Q: The target is an XRE family transcriptional regulator from Clostridia, with this sequence: MKREKLITLRKKSNLTQVQVADMVAINRSHYGFIENGERNPSFEVAHKISDAFGVTIEEAFPEEIFFGNRCYIKKQESA

The starting nanobody, numbered sequentially along its chain, is: DVQLQASGGGSVQAGGSLRLSCVASQNLGSMWQLGWYRQVPGSQRERVALILGAIIRYAGSVEGRFTISRDNAKNSIYLQMNNLKPEDSAVYYCRALKGSSYWGQGTQVTVSS

The two are predicted to dock like this:
Amino acid sequence: MKREKLITLRKKSNLTQVQVADMVAINRSHYGFIENGERNPSFEVAHKISDAFGVTIEEAFPEEIFFGNRCYIKKQESA
Amino acid sequence: DVQLQASGGGSVQAGGSLRLSCVASQNLGSMWQLGWYRQVPGSQRERVALILGAIIRYAGSVEGRFTISRDNAKNSIYLQMNNLKPEDSAVYYCRALKGSSYWGQGTQVTVSS
Repeated sequence: MKREKLITLRKKSNLTQVQVADMVAINRSHYGFIENGERNPSFEVAHKISDAFGVTIEEAFPEEIFFGNRCYIKKQESA
Repeated sequence: DVQLQASGGGSVQAGGSLRLSCVASQNLGSMWQLGWYRQVPGSQRERVALILGAIIRYAGSVEGRFTISRDNAKNSIYLQMNNLKPEDSAVYYCRALKGSSYWGQGTQVTVSS
């Protein structure tokens, strides 16, 4: 659901969602939807977010797989 | 556009210290990710240190020896480099990131044994 890793990274940096959106040059509501799990980022956007936090894309988006510029969610077999 | 100018490089013997400076053409607020990278010929540029808000990160090879800092009044970013080793020899680049990424021109650090 929510992308908890992004929330943790942002809060540790003492930044708002608006501030992160400004840092990566995307719409503030777009970043909010990504962080809340309501929208998947393109690879380009995911890379910008990861770079802004100084982490690898695998660290920022641990449940995602990127193929080309598209984002796919890793399948969970049991919960 | 932000322009960055790095300086403070030079030659020192192993165990010595240097302080790199990077002056920006405009104010850099707390929402800027600021960093130092280094590159030896034939290799990829590697991250040495960064600062973003309350987060400071270092490459493992420099942790405990290097300190990144900023002075907003002077539009400046610093890298204090202590206990320098020959493997620290490289061209050092500062970077400022907000929306777009801006790079300094680099400053050479040479550490002799």

A: All structures and binding effects here are model predictions, so experiments might show something different.

Q: Could you give me your verdict on L52I with R57F in the binder: a help, a hindrance, or neither?

A: A predicted hindrance. In the starting design, CDR2 residue L52 nestles against the target's S13, L15, M23 and F53, while R57 only brushes the target. The variant cannot be placed reliably, so its contacts are unknown and neither substitution can be singled out. The starting design remains the incumbent, the best so far.

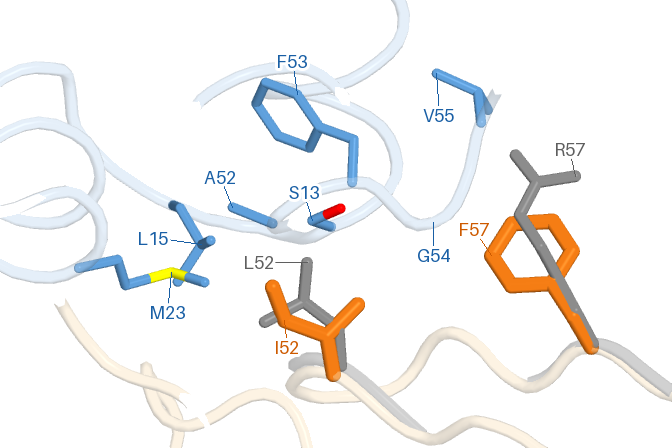
L52I and R57F are overlaid on the earlier pose near target S13, L15, M23 and F53, with old side chains gray, new ones orange and target residues blue. Here and below, any dashes link polar atoms that lie close in one sampled model; some don't hold up in repeat predictions, and the text doesn't count them.

Q: Evaluate the effect of R95K and K98M on affinity for the target.

A: Predicted affinity decreases. In the incumbent's CDR3, R95 forms a salt bridge with target D51, and K98 grazes target D22 and M23. Lysine keeps the positive charge at 95 but lacks arginine's broad guanidinium group. That might matter, although the variant yields no dependable structure to check.

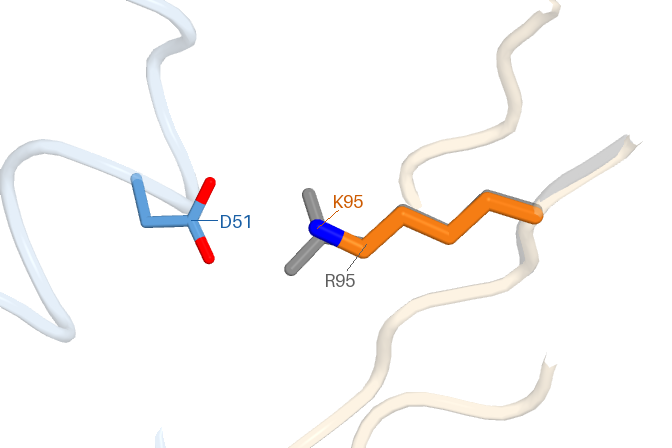
R95K is overlaid on the earlier pose beside target D51.

Q: How would M31E, R95L and G99S change the binder's engagement with the target?

A: They weaken modelled engagement. Beforehand, CDR1 residue M31 rests on target Q19, R95 pairs with target D51, and the backbone of G99 in CDR3 hydrogen-bonds to that of target M23. Leucine cannot form a salt bridge, which is one plausible cost, but how this variant sits is uncertain.

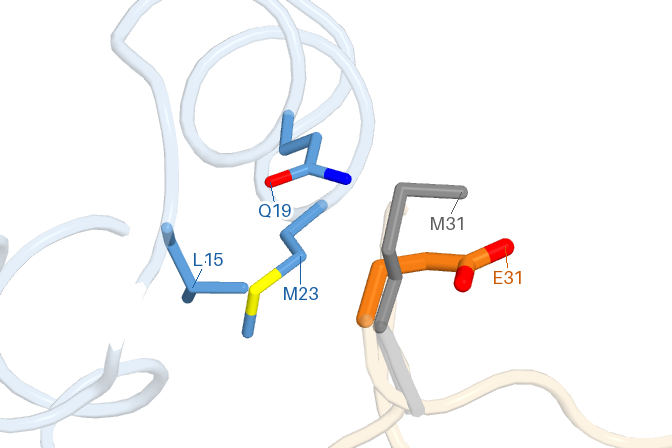
M31E is overlaid on the earlier pose near target L15, Q19 and M23.

Q: Is the design with G53L and L97F predicted to strengthen or weaken binding?

A: Predicted to weaken it. G53 in CDR2 lightly touches target S13, and L97 in CDR3 lies against target D51 and A52. Both substitutions add bulk near the target, so crowding is possible, but there is no trustworthy pose to show it.

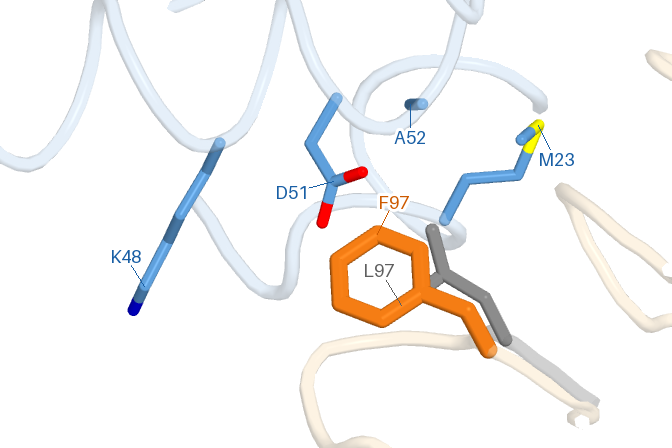
L97F is overlaid on the earlier pose near target M23, K48, D51 and A52.

Q: Briefly: W32Y plus A54V, and binding?

A: They greatly improve it in the prediction, and this design becomes the incumbent. In CDR1, W32 has no stable contact, whereas Y32 settles against target L15, Q19 and M23. In CDR2, A54 only skims target K12 and S13, whereas V54 packs against target S13 and N14 and makes a backbone-to-backbone hydrogen bond with S13.

The binder's R57 also gains hydrogen bonds to the backbone of target F53 and G54, while its M31, L50 and I55 lose packing on target Q19, G54 and K12, respectively. The smaller ring and the branched valine may seat the loops better, though the credit cannot be divided.

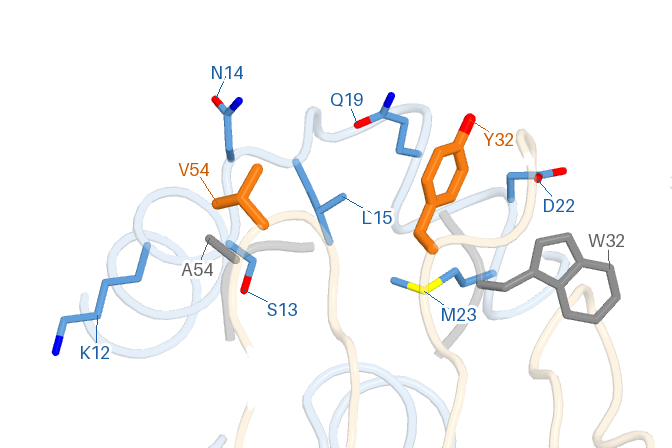
W32Y and A54V are shown with target S13, N14, L15, Q19 and M23.

Q: How would Y32N and V54L change the interaction with the target?

A: They would be expected to weaken it. N32 touches the same target residues as the tyrosine. L54 keeps the backbone bond to target S13 but stops packing on that residue, and binder R57 loses its bond to target G54. A small amide may cover the patch less effectively than a ring, and leucine may fit less snugly than valine.

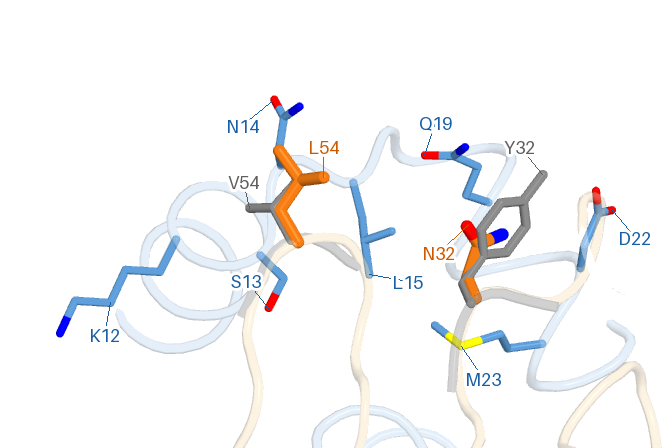
Y32N and V54L are shown with target S13, N14, L15, Q19 and M23.

Q: What is your verdict on R95N with L97Y: a help, a hindrance, or neither?

A: A large hindrance, as modelled. The short, neutral N95 loses the salt bridge to target D51. Y97 keeps leucine's contact with target A52, adds one with D51 and hydrogen-bonds to the backbone of target K48, but binder L52 comes away from target L15 and M23. The new contacts apparently cannot make up for the losses.

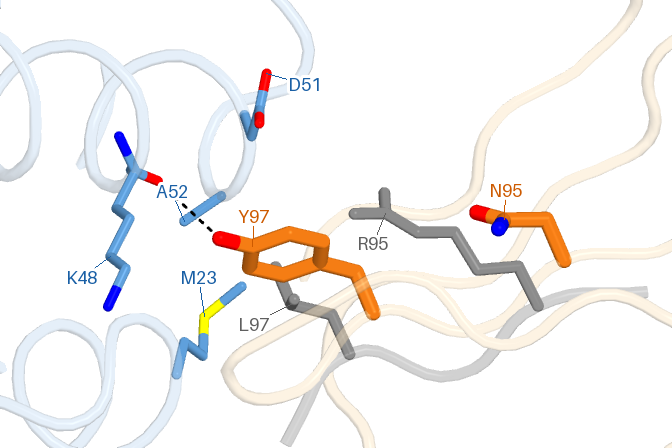
R95N and L97Y are shown with target K48, D51 and A52.

Q: Evaluate the effect of V54G and L97I on affinity.

A: Computed affinity decreases sharply. Glycine at 54 gives up valine's packing and its backbone bond to target S13, perhaps because the loop becomes more flexible. I97 leaves target A52 and merely grazes M23. Binder Y32 trades target L15 for packing and a hydrogen bond with D22, and binder R57 loses its bonds to the target backbone.

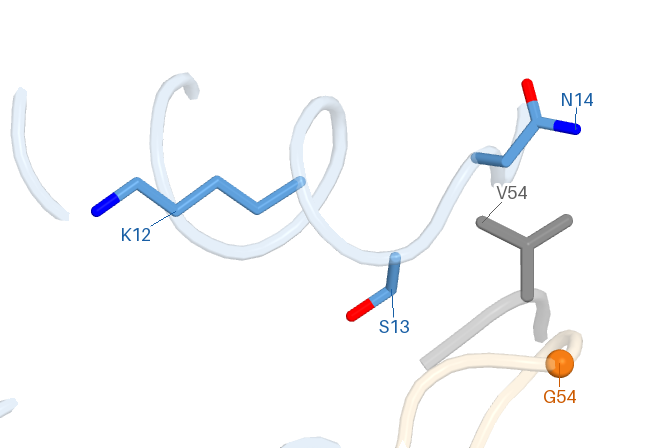
V54G is shown with target K12, S13 and N14.

Q: How would Y32S and V54N change engagement with the target?

A: They greatly weaken predicted engagement. Where tyrosine spans target L15, Q19 and M23, the small S32 reaches only M23. N54 retains the backbone bond to target S13 without valine's packing, and binder R57 loses its bond to target G54. This suggests that side-chain coverage matters here, beyond the backbone bond alone.

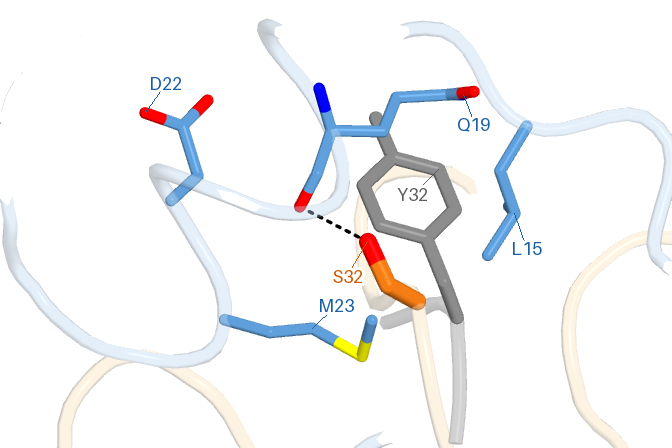
Y32S is shown with target L15, Q19, D22 and M23.

Q: Is the design with L28I, I55V and R57K predicted to strengthen or weaken binding?

A: Predicted to strengthen it, so all three substitutions pass into the new incumbent. Position 28 in CDR1 makes no lasting contact either way. In CDR2, the binder's V55 packs against target S13, which I55 only brushes. K57 bonds to the backbone of target F53 but lacks arginine's bond to G54. The shorter valine may fit more closely, though its contribution is not isolated.

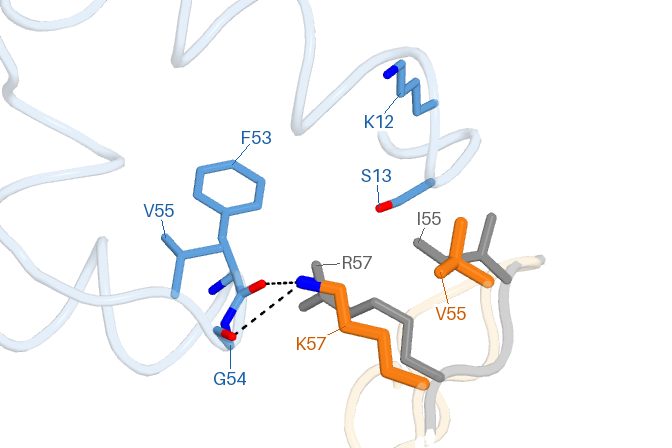
I55V and R57K are shown with target K12, S13, F53 and G54.

Q: Briefly: Y32I, Q33M and V55A, and binding?

A: They impair predicted binding. I32 and A55 keep the packing partners of the residues they replace. The clearer change is in CDR1 at Q33, whose amide hydrogen-bonds to the backbone of target D51 and A52. Methionine has no such amide and makes only glancing contact, a likely source of the loss.

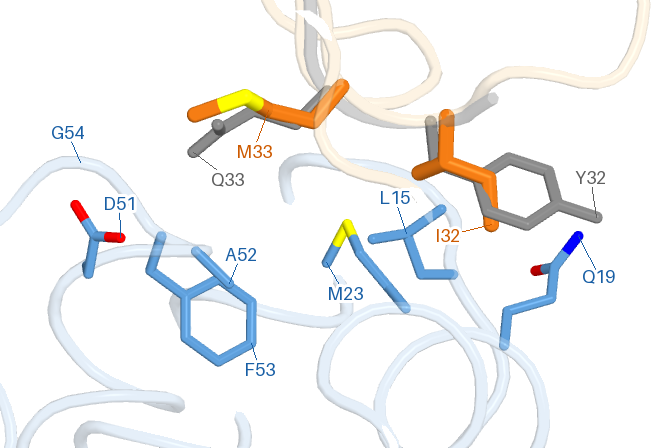
Y32I and Q33M are shown with target L15, Q19, M23, D51 and A52.

Q: How would R95N and G99F change the interaction?

A: They would weaken it greatly, by the prediction. N95 forfeits the salt bridge to target D51, and F99 leans on target D22 in place of glycine's backbone bond to M23. The changes spread: binder Y32 shifts from target L15 to D22, Q33 loses its bond to target D51, and framework residue R47 switches from the backbone of target G54 to that of D51. Fitting a ring where glycine sat may displace the binder.

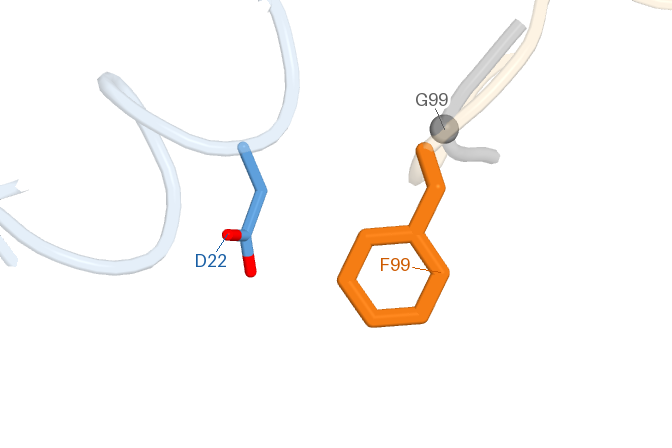
G99F is shown beside target D22, with the old binder overlaid on the new pose.

Q: Your verdict on L97Y with S101G: a help, a hindrance, or neither?

A: A large predicted hindrance. Y97 adds target D51 to the existing A52 contact, while G101 in CDR3 loses serine's faint touch on D51. Elsewhere, binder L52 leaves target M23 and K57 loses its bond to target F53. Both designs with Y97 disturb binder L52, hinting that the larger ring is accommodated at CDR2's expense.

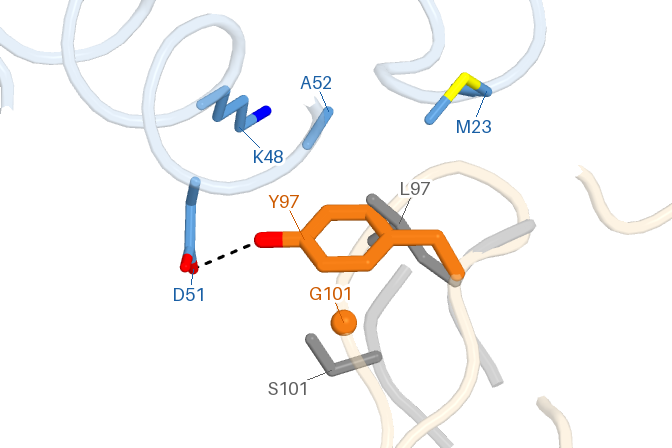
L97Y and S101G are shown with target M23, K48, D51 and A52.

Q: Evaluate the effect of K57T and S101R on affinity.

A: Modelled affinity decreases. R101 replaces serine's marginal contact with a salt bridge to target D51 and a hydrogen bond to target H47. The short T57, however, loses lysine's bond to the backbone of target F53. That loss may outweigh the gains, but the contacts alone do not settle it.

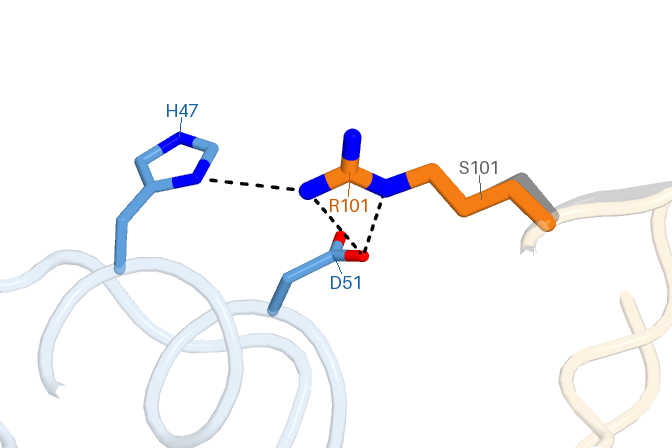
S101R is shown with target H47 and D51.

Q: Briefly: M31I plus G53N, and binding?

A: They improve predicted binding, and this design becomes the incumbent. Neither residue at 31 holds a steady contact. Glycine at 53 scarcely meets target S13 and L15, whereas N53 hydrogen-bonds to the backbone of target S13 and N14 and rests on L15. Binder L52 loses its packing on target M23, and V54 its backbone bond to target S13. An amide suits the exposed backbone where a helix gives way to a loop, so N53 is the likelier contributor, though M31I could act indirectly.

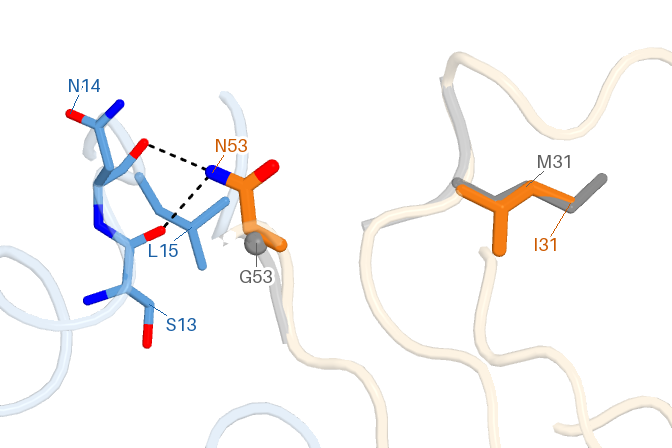
G53N and M31I are shown with target S13, N14 and L15.

Q: How would Y32D, L50Y and N53A change the interaction?

A: They would be expected to weaken it greatly. In the incumbent, Y32 covers target L15, Q19 and M23 and hydrogen-bonds to Q19, while L50 in CDR2 just reaches target G54. Aspartate would bring charge to a partly nonpolar patch, tyrosine adds bulk at 50, and alanine removes the bonding amide of N53. These are only possible causes, since the variant has no reliable placement.

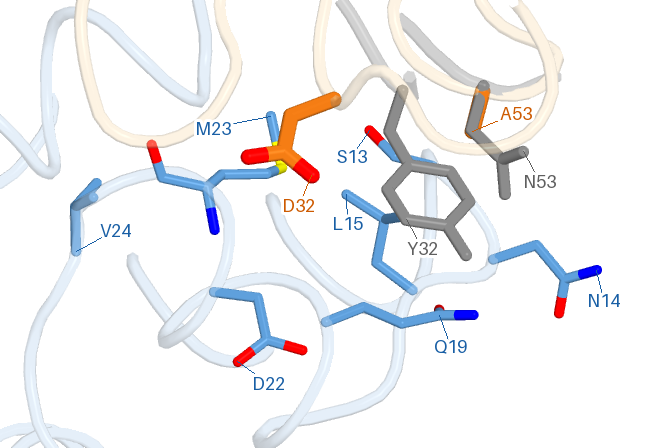
Y32D and N53A are overlaid on the earlier pose near target S13, N14, L15, Q19 and M23.

Q: Are L52F, N53P and R95Q together a help, a hindrance, or neither?

A: A large hindrance in the prediction. The incumbent's L52 sits against target S13 and F53, N53 bonds to the target backbone, and R95 pairs with target D51. The new contacts are unresolved, but phenylalanine needs more room, proline removes the amide and constrains the loop, and glutamine lacks the charge. Any of these could contribute.

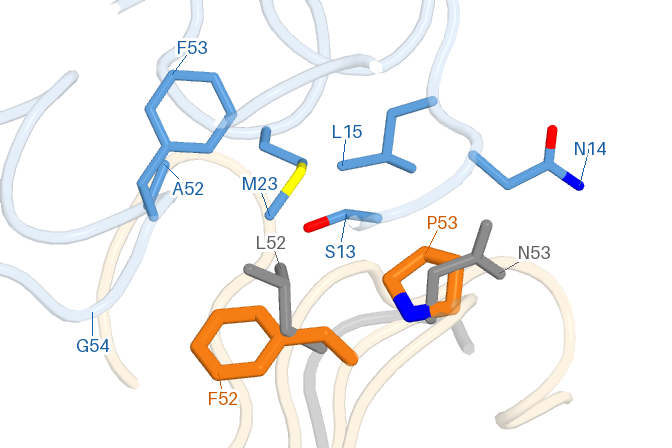
L52F and N53P are overlaid on the earlier pose near target S13, N14, L15 and F53.

Q: Is the design with L52T and L97I predicted to strengthen or weaken binding?

A: Predicted to weaken it greatly. Binder L52 meets target S13 and F53, and L97 meets target A52. Both replacements branch closer to the backbone than leucine, and threonine is also shorter and more polar. A poorer fit is plausible, though no convincing pose emerges to confirm it.

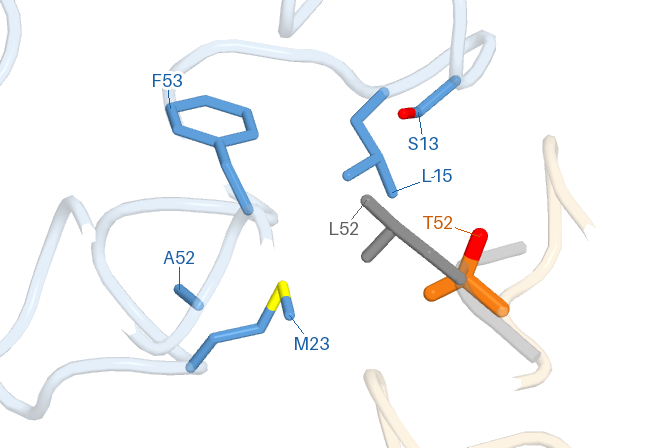
L52T is overlaid on the earlier pose near target S13, L15, M23 and F53.

Q: Which design comes out best overall?

A: The one carrying L28I, M31I, W32Y, G53N, A54V, I55V and R57K. It is predicted to bind far better than the starting design, and its interface is modelled with confidence.

Its sequence is: DVQLQASGGGSVQAGGSLRLSCVASQNIGSIYQLGWYRQVPGSQRERVALILNVVIKYAGSVEGRFTISRDNAKNSIYLQMNNLKPEDSAVYYCRALKGSSYWGQGTQVTVSS

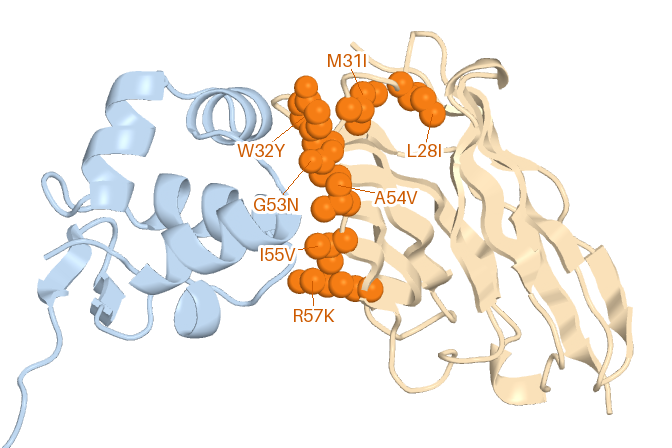
The whole final complex is shown with the target pale blue, the binder pale orange and the side chains that differ from the start as orange spheres.

Q: What does this target want from a binder?

A: The predictions favor hydrogen bonds to the target's exposed backbone, supported by closely fitted packing. Along target D51 to G54, those bonds come from the binder's Q33 and the long, basic R47 and K57. At target S13 and N14 they come from the amide of N53, with compact valines at binder positions 54 and 55 packing alongside.

They also favor tyrosine at 32 across target L15, Q19 and M23, leucine at 52 against target S13 and F53, and leucine at 97 against target A52. Arginine at 95 supplies the salt bridge to target D51, and glycine at 99 bonds backbone to backbone with target M23.

Designs fare worse in the predictions when they replace R95, Q33 or G99, lose the ring at 32, swap out valine at 54, or put aromatic or beta-branched residues at 52 or 97. Because the substitutions all come in groups, each preference is an inference. A new contact is best judged together with whatever the rest of the interface gives up.